Substitutions in a minibinder against a Blattabacterium cuenoti protein

Our target was the glutamate ligase domain-containing protein from Blattabacterium cuenoti.

Target sequence: MKDIKKAVEEYVPNNYRSQILIKNNKKIIIDCYNANPTSMIKALIFFNNIKGNKMVILGDMLELGSFSKKEHKKIIFFLEKSYIHMVFLIGSIFFNIDMKTSCKIKKFITKKKFIEWIKKNPIKKIDLILIKGSRKNALENLIYFL

Starting binder sequence: MEEKRKELRKQIFEGLMLLAELFGDEELKEEVAKQYDEKILKGDNELFIRIKEGDETVNVKISVEYLSEDEIRIIRDVVSN

Structure prediction before any mutation:
Amino acid sequence: MKDIKKAVEEYVPNNYRSQILIKNNKKIIIDCYNANPTSMIKALIFFNNIKGNKMVILGDMLELGSFSKKEHKKIIFFLEKSYIHMVFLIGSIFFNIDMKTSCKIKKFITKKKFIEWIKKNPIKKIDLILIKGSRKNALENLIYFL
Amino acid sequence: MEEKRKELRKQIFEGLMLLAELFGDEELKEEVAKQYDEKILKGDNELFIRIKEGDETVNVKISVEYLSEDEIRIIRDVVSN
């Protein structure tokens, strides 16, 4: 048992893996396998309809070519109109979108910059967290800072 | 029973429903709820659910891992037969 627990804690499962970490009455949904426009918007619509104090952490949607700016703007527009309380956007694509946003949305060009910020600004009174990105975004280890 | 154990079971059930809803449909949610009663409440920590979509079968494994007394991980995998 000890060896199995240790192995699971050391890596993210590879096969269409979604995880929920339940910790101190918080739930963290870890959906870090892919982040295309369809999967992103479906997850955000679902998440928006859950009751409670909610936070999302999103990585860039990659490999969109010429549609990249348009698709990222659509996500930001949805988030502005949503009931999600706090939004963190991580990556150069989101960071460089020239779009006016409310104070609930914060952009970070890198994961490292986000980690530096969250260490100084511990988040309180959040019931549910969605972390969504691609494997290349490598956002799953953010759970250790939440 | 104890209020702490009741609260833990509630948290696990809610986590299972979130997974089922995020990556499935009402059929998956109903089957997860059924297997929660049959397996999780009786001490098992894995659910195996076979879902038919047209002519295809999708096999889903959901595992509940107790990492500490107040930290639980629920993992959803699509698995082969």
């Amino acid at each position: 048992m000890k060896d199995i627990k240790k192995a699971v804690e050391e890596y993210v499962p590879n096969n269409y893996r979604s995880q929920i970490l339940i910790k101190n009455n918080k739930k963290i949904i870890i959906d870090c396998y892919n982040a295309n426009p369809t999967s992103m918007i479906k997850a955000l619509i679902f998440f928006n309809n859950i009751k409670g104090n909610k936070m999302v952490i999103l990585g860039d949607m990659l490999e969109l070519g010429s549609f990249s700016k348009k698709e990222h703007k659509k996500i930001i527009f949805f988030l502005e109109k949503s009931y999600i309380h706090m939004v963190f956007l991580i990556g150069s694509i989101f960071f460089n979108i020239d779009m006016k946003t409310s104070c609930k949305i914060k952009k970070f060009i890198t994961k490292k910059k986000f980690i530096e910020w969250i260490k100084k600004n511990p988040i309180k009174k959040i019931d549910l967290i969605l972390i969504k990105g691609s494997r290349k975004n490598a956002l799953e280890n953010l759970i250790y800072f939440l | 029973m104890e209020e702490k154990r009741k609260e833990l079971r509630k948290q696990i059930f809610e986590g299972l429903m979130l997974l089922a809803e995020l990556f499935g449909d009402e059929e998956l949610k109903e089957e997860v709820a059924k297997q929660y009663d049959e397996k999780i409440l009786k001490g098992d920590n894995e659910l195996f659910i076979r879902i038919k979509e047209g002519d295809e079968t999708v096999n889903v494994k959901i595992s509940v891992e107790y990492l500490s007394e107040d930290e639980i991980r629920i993992i959803r995998d699509v698995v082969s037969n």

All structures and effects on binding came from computation, and none was measured by experiment.

The predicted effect of our first substitution, V78Q, was a large reduction in binding against the starting design, which remained the parent. Val78, on the binder's third strand, had rested against target Tyr16, and the mutant could not be placed reliably. A polar amide probably suited that aromatic ring less well than a compact hydrophobic group did.

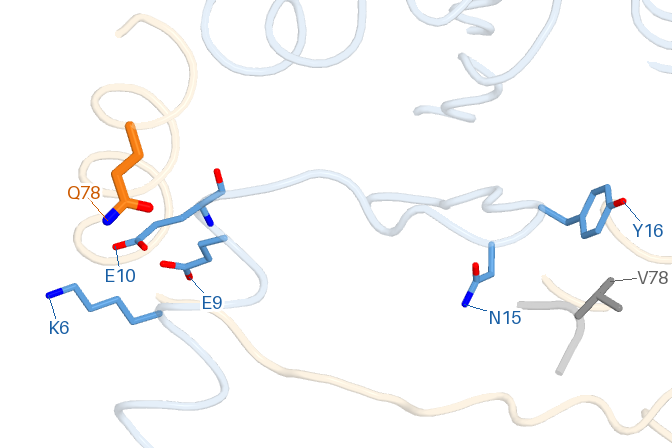
V78Q overlaid on the parent's pose near target Asn15 and Tyr16, with the old side chain gray, the new one orange and target residues blue. Here and below, any dashes link polar atoms that lie close in one sampled model; only those that persist from model to model count as bonds in the text.

Following L22Q+I49V, the binder was predicted to bind more tightly, and this mutant became the parent. In the binder's first helix, Leu22 had touched target Ala43 and Phe46, whereas Gln22 kept only Phe46. Position 49, on the first strand, made no lasting target contact either way. The contacts did not explain the gain, and neither substitution was tested alone.

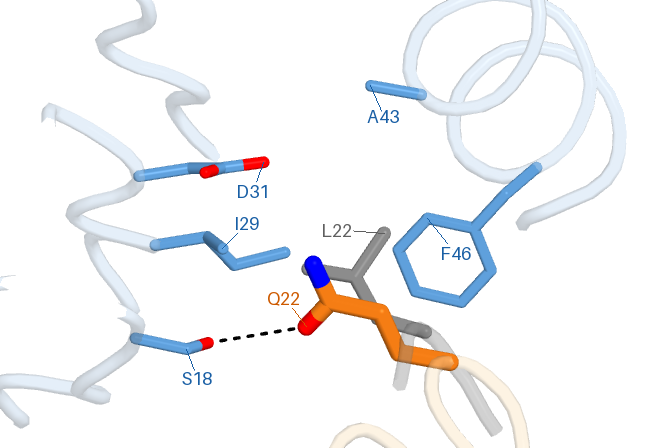
L22Q beside target Ser18, Ala43 and Phe46.

With K29E+R73L+I74V, modelled recognition of the target deteriorated sharply, so the parent stayed. Binder position 73 traded a hydrogen bond to target Gln19 for packing against target Leu21, which binder Glu71 no longer touched. Val74 preserved the backbone hydrogen bond to target Ile20, and position 29, in the second helix, stayed out of the interface. No single substitution could be blamed.

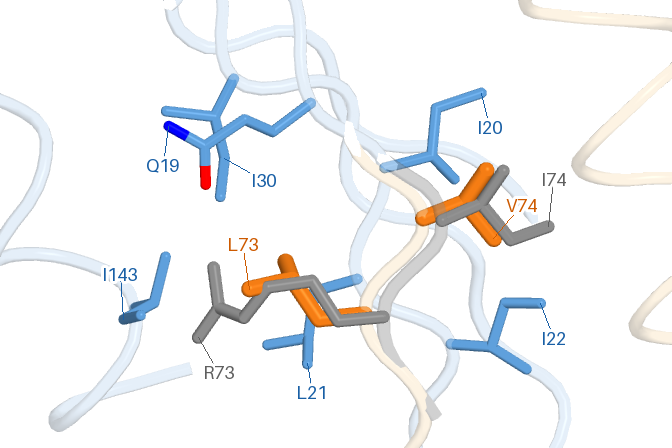
R73L and I74V with target Gln19, Ile20, Leu21 and Ile22.

When E21A+I74P was introduced, the computed verdict was severe impairment, and the mutant was dropped. Binder Glu21 had leaned on target Phe46, and Ile74 had paired with the backbone of target Ile20. No dependable pose remained. Proline lacks an amide hydrogen and may have disrupted the strand pairing, though shortening residue 21 could also have mattered.

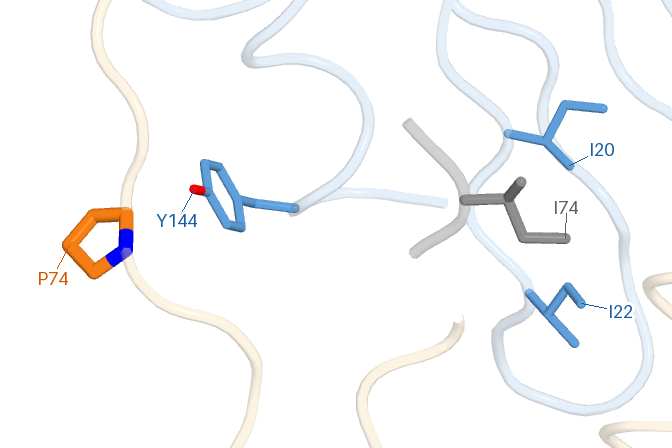
I74P overlaid on the parent's pose near target Ile20 and Ile22.

The I74L mutant seemed, by prediction, to bind far less strongly than the parent and was set aside. Leucine could in principle make the same backbone bond to target Ile20, yet no convincing complex emerged. Perhaps this particular parent depended on a beta-branched residue to hold its strand in shape.

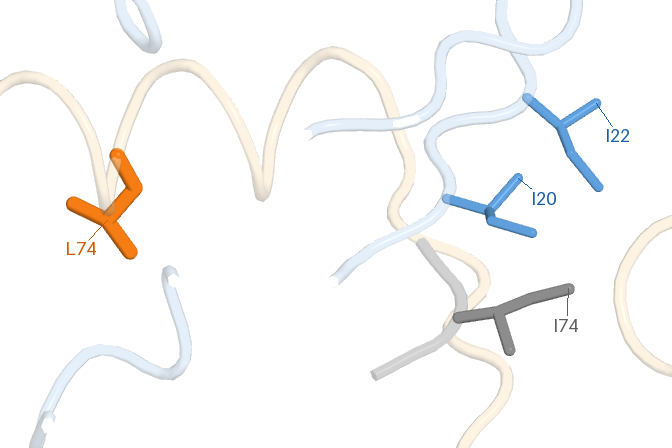
I74L overlaid on the parent's pose beside target Ile20 and Ile22.

The computed effect of Q22D, judged against the parent, was a large reduction in binding, so glutamine stayed. Binder Gln22 had lain against target Phe46, but the shorter aspartate only grazed that ring and target Ser18. Binder Phe23 also lost target Ser18, and binder Arg73 its bond to target Gln19. A negative charge was plausibly unwelcome so near the target's Phe46 and Asp31.

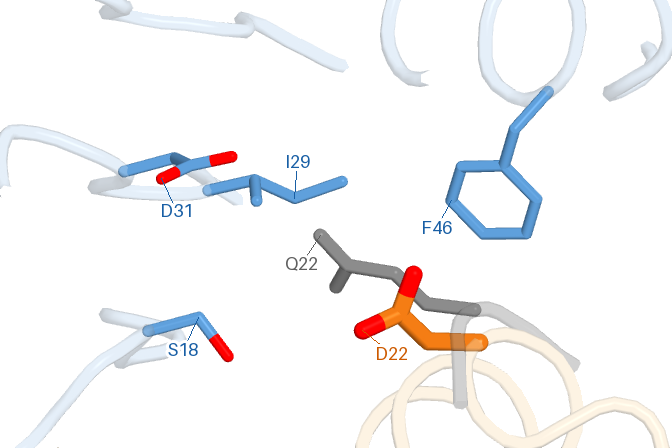
Q22D among target Ser18, Ile29, Asp31 and Phe46.

Following L19Q, the binder was expected to bind about as tightly as the parent, which was retained. Like the leucine, Gln19 in the first helix touched target Ile20, and it added a hydrogen bond to the backbone of target Ser18. Meanwhile binder Ile72 lost its packing against target Ile22, so gain and loss may have cancelled.

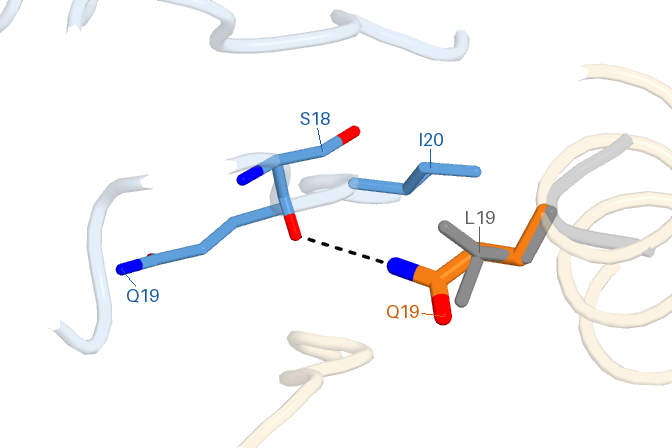
L19Q with target Ser18, Gln19 and Ile20.

With E14D+D70E, predicted recognition deteriorated greatly, and neither substitution was kept. Glu14 in the binder's first helix had formed a salt bridge with target Lys27, while binder Asp70, in a loop, only brushed target residues 22 to 24. The mutant had no trustworthy pose. Aspartate may have been too short for the bridge, although it was not tested separately.

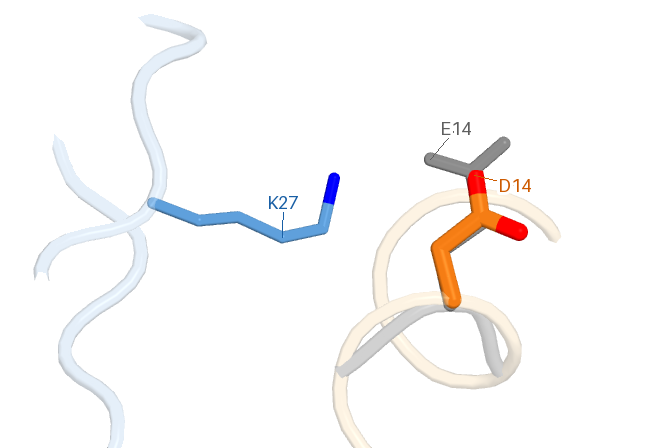
E14D overlaid on the parent's pose near target Lys27.

When R73L+I74V+R76M was introduced, the predicted verdict was improvement, giving us a new parent. Binder Arg76 had scarcely reached target Ser18, whereas Met76 paired with its backbone and lay against target Tyr16. Leu73 gave up the bond to target Gln19 for hydrophobic contact with target Ala7, Val8 and Leu21, and Val74 kept its backbone bond.

Elsewhere, binder Val78 gained a backbone bond to target Tyr16, and binder Glu71 left target Leu21 for a salt bridge with target Lys23. The longer strand pairing probably helped. Since K29E+R73L+I74V had done poorly on the same parent, Met76 was a likely contributor, but K29E clouded that comparison.

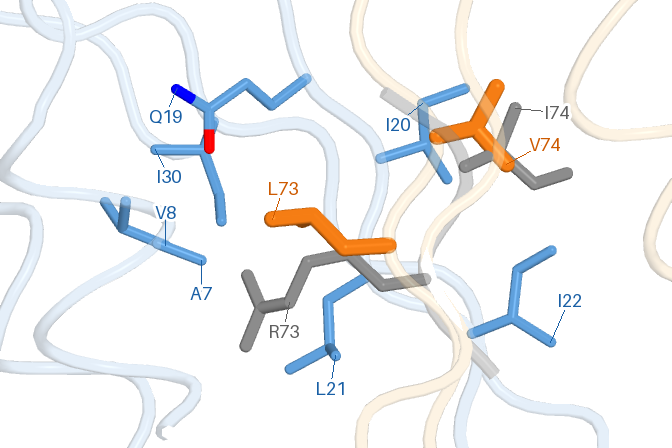
R73L and I74V with target Ala7, Val8, Gln19, Ile20 and Leu21.

The Q11H+E14Y mutant appeared in the model to bind much less strongly than the parent and was discarded. Binder His11 still touched target Ile22 and Lys27 but lacked glutamine's hydrogen bond to the lysine. Binder Tyr14 settled against target Ile50, and the salt bridge vanished. Depriving target Lys27 of both polar partners was the likely cost.

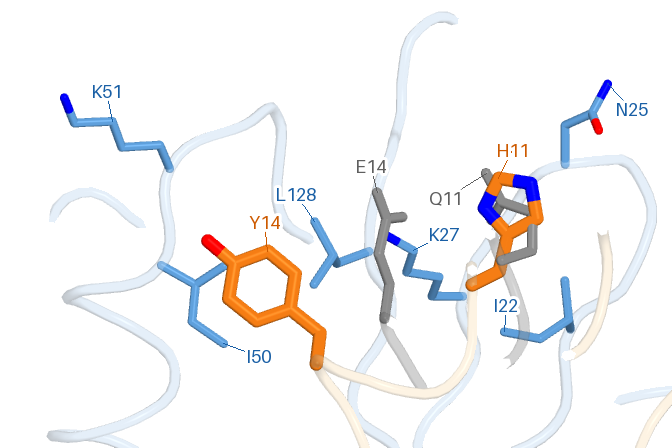
Q11H+E14Y near target Ile22, Lys27 and Ile50.

The predicted effect of V74L on binding was an improvement, and this mutant became the parent. Binder Leu74 kept the backbone bond to target Ile20 and added packing against target Ile20 and Ile22, presumably through its longer reach. Recall that leucine here had fared badly before Leu73 and Met76 arrived. Its value apparently depended on its neighbours along the strand.

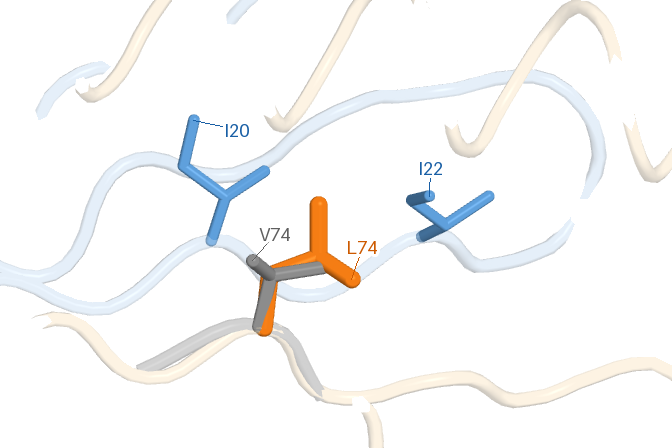
V74L beside target Ile20 and Ile22.

Following Q22M+L73M, the binder was predicted to bind less tightly, and the parent stood. In this parent, binder Gln22 made hydrogen bonds to target Tyr16 and Ser18, whereas Met22 offered only packing, against target Ile29 and Phe46. Binder Met73 kept target Leu21 and added Ile30. Target Tyr16 found new partners but lost its backbone bond to binder Val78. The lost hydrogen bonds may have outweighed the new contacts.

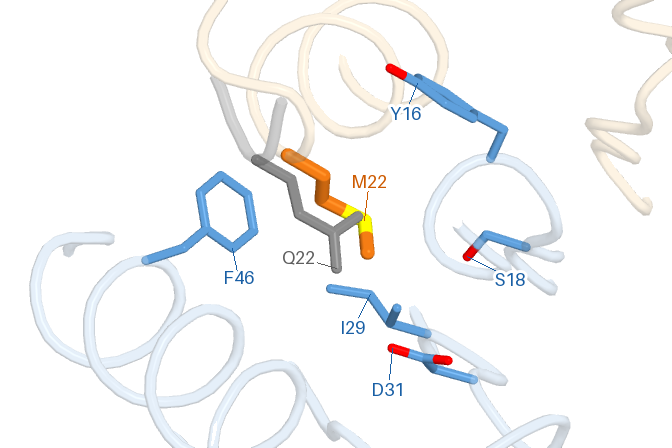
Q22M among target Tyr16, Ser18, Ile29 and Phe46.

With L74V+I75T+V79T, computed recognition continued essentially unaltered, and the parent was kept. Binder Val74 lost leucine's packing against target Ile20 and Ile22. However, Thr75 added a hydrogen bond to target Gln19, and Thr79 made firmer contact with target Asn14. The threonines may have made up for the smaller residue at 74.

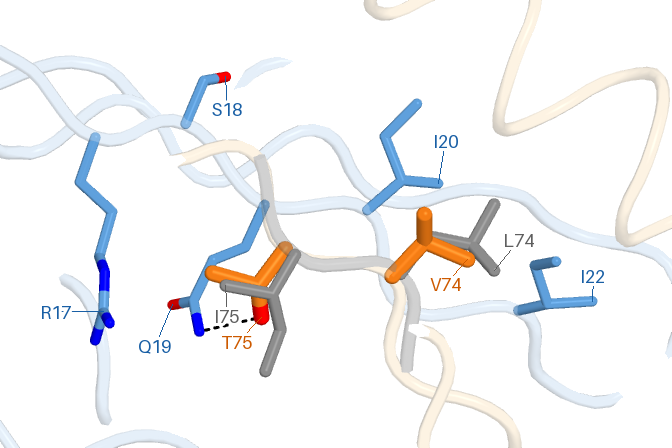
L74V and I75T with target Arg17, Gln19, Ile20 and Ile22.

When Y36F+S68T+I75T was introduced, the predicted verdict was no real change, and the parent again stayed. Binder positions 36, in the second helix, and 68, in a loop, had no persistent target contact before or after. Thr75 touched target Arg17 and Gln19 as isoleucine had, and its extra hydrogen bond to the latter perhaps only repaid the cost of shedding water.

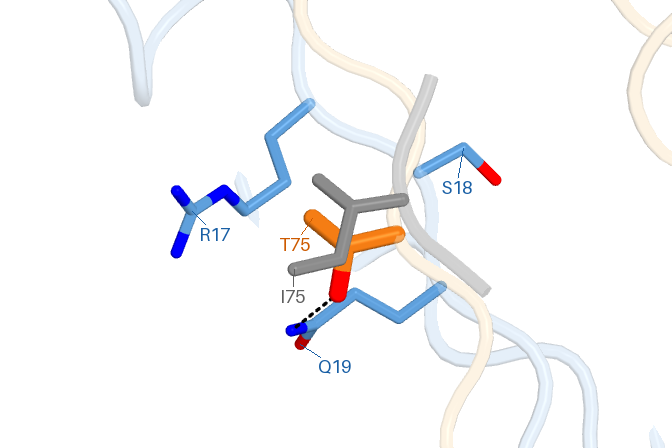
I75T beside target Arg17, Ser18 and Gln19.

The E21K+L67F+L73H mutant seemed, as modelled, to bind far less strongly than the parent and was dropped. Binder Lys21 and His73 still touched target Phe46 and Leu21 respectively, while loop position 67 lost its faint contact with target Leu21. But the binder shifted, and its Met76 and Val78 lost their backbone bonds to target Ser18 and Tyr16. That unpairing probably mattered, whichever substitution caused it.

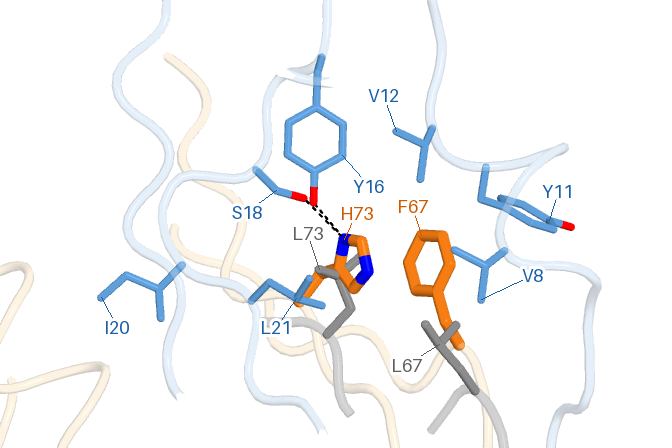
L73H and L67F with target Val8, Tyr16, Ser18 and Leu21.

The computed effect of E14I+Y66F+V78A was a large reduction in binding, leaving the parent in place. The mutant could not be positioned with confidence. Binder Ile14 could form no salt bridge with target Lys27, and Ala78 offered less surface to target Tyr16, so either might have been responsible. Tyr66, on the binder's second strand, had made no stable target contact.

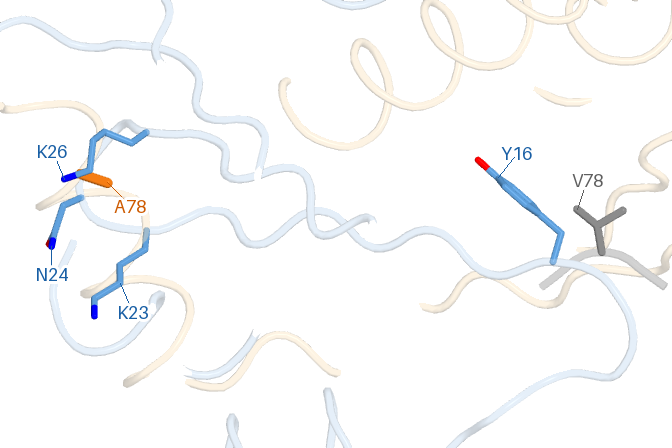
V78A overlaid on the parent's pose, with target residues including Tyr16.

The best design overall carried L22Q+I49V+R73L+I74L+R76M relative to the start. It was predicted to bind far better, with a confidently modelled interface.

Final binder sequence: MEEKRKELRKQIFEGLMLLAEQFGDEELKEEVAKQYDEKILKGDNELFVRIKEGDETVNVKISVEYLSEDEILLIMDVVSN

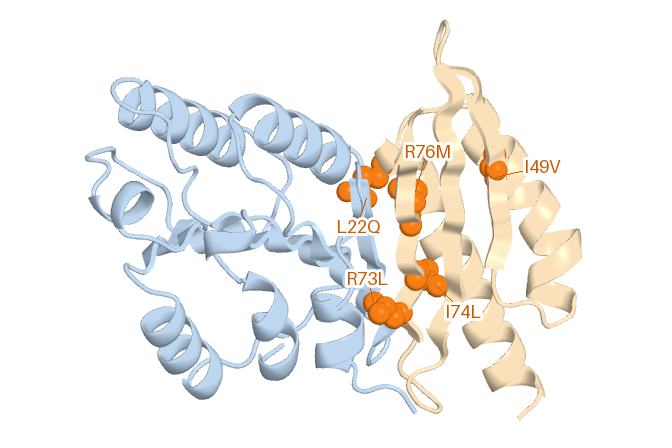
The final complex, with the target pale blue, the binder pale orange and side chains that differ from the start as orange spheres.

So what did this target want? The predictions favored a binder strand whose positions 72, 74, 76 and 78 paired with the backbone of target Ile22, Ile20, Ser18 and Tyr16. They favored hydrophobic side chains along it, with Leu73 against target Leu21, Met76 and Val78 against target Tyr16, and Leu74 once those neighbours were present. Acidic binder residues at 71 and 77 met target Lys23 and Arg17.

In the binder's first helix, they favored Gln11 and Glu14 as polar partners for target Lys27, leucines at 18 and 19 against target Ile20, and a neutral, hydrogen-bonding Gln22 beside target Phe46. Glutamine at 19 and threonine at 75 appeared tolerable. The predictions argued against aspartate at 22 and glutamine at 78 and, less directly, against proline in the pairing strand or stripping target Lys27 of its partners.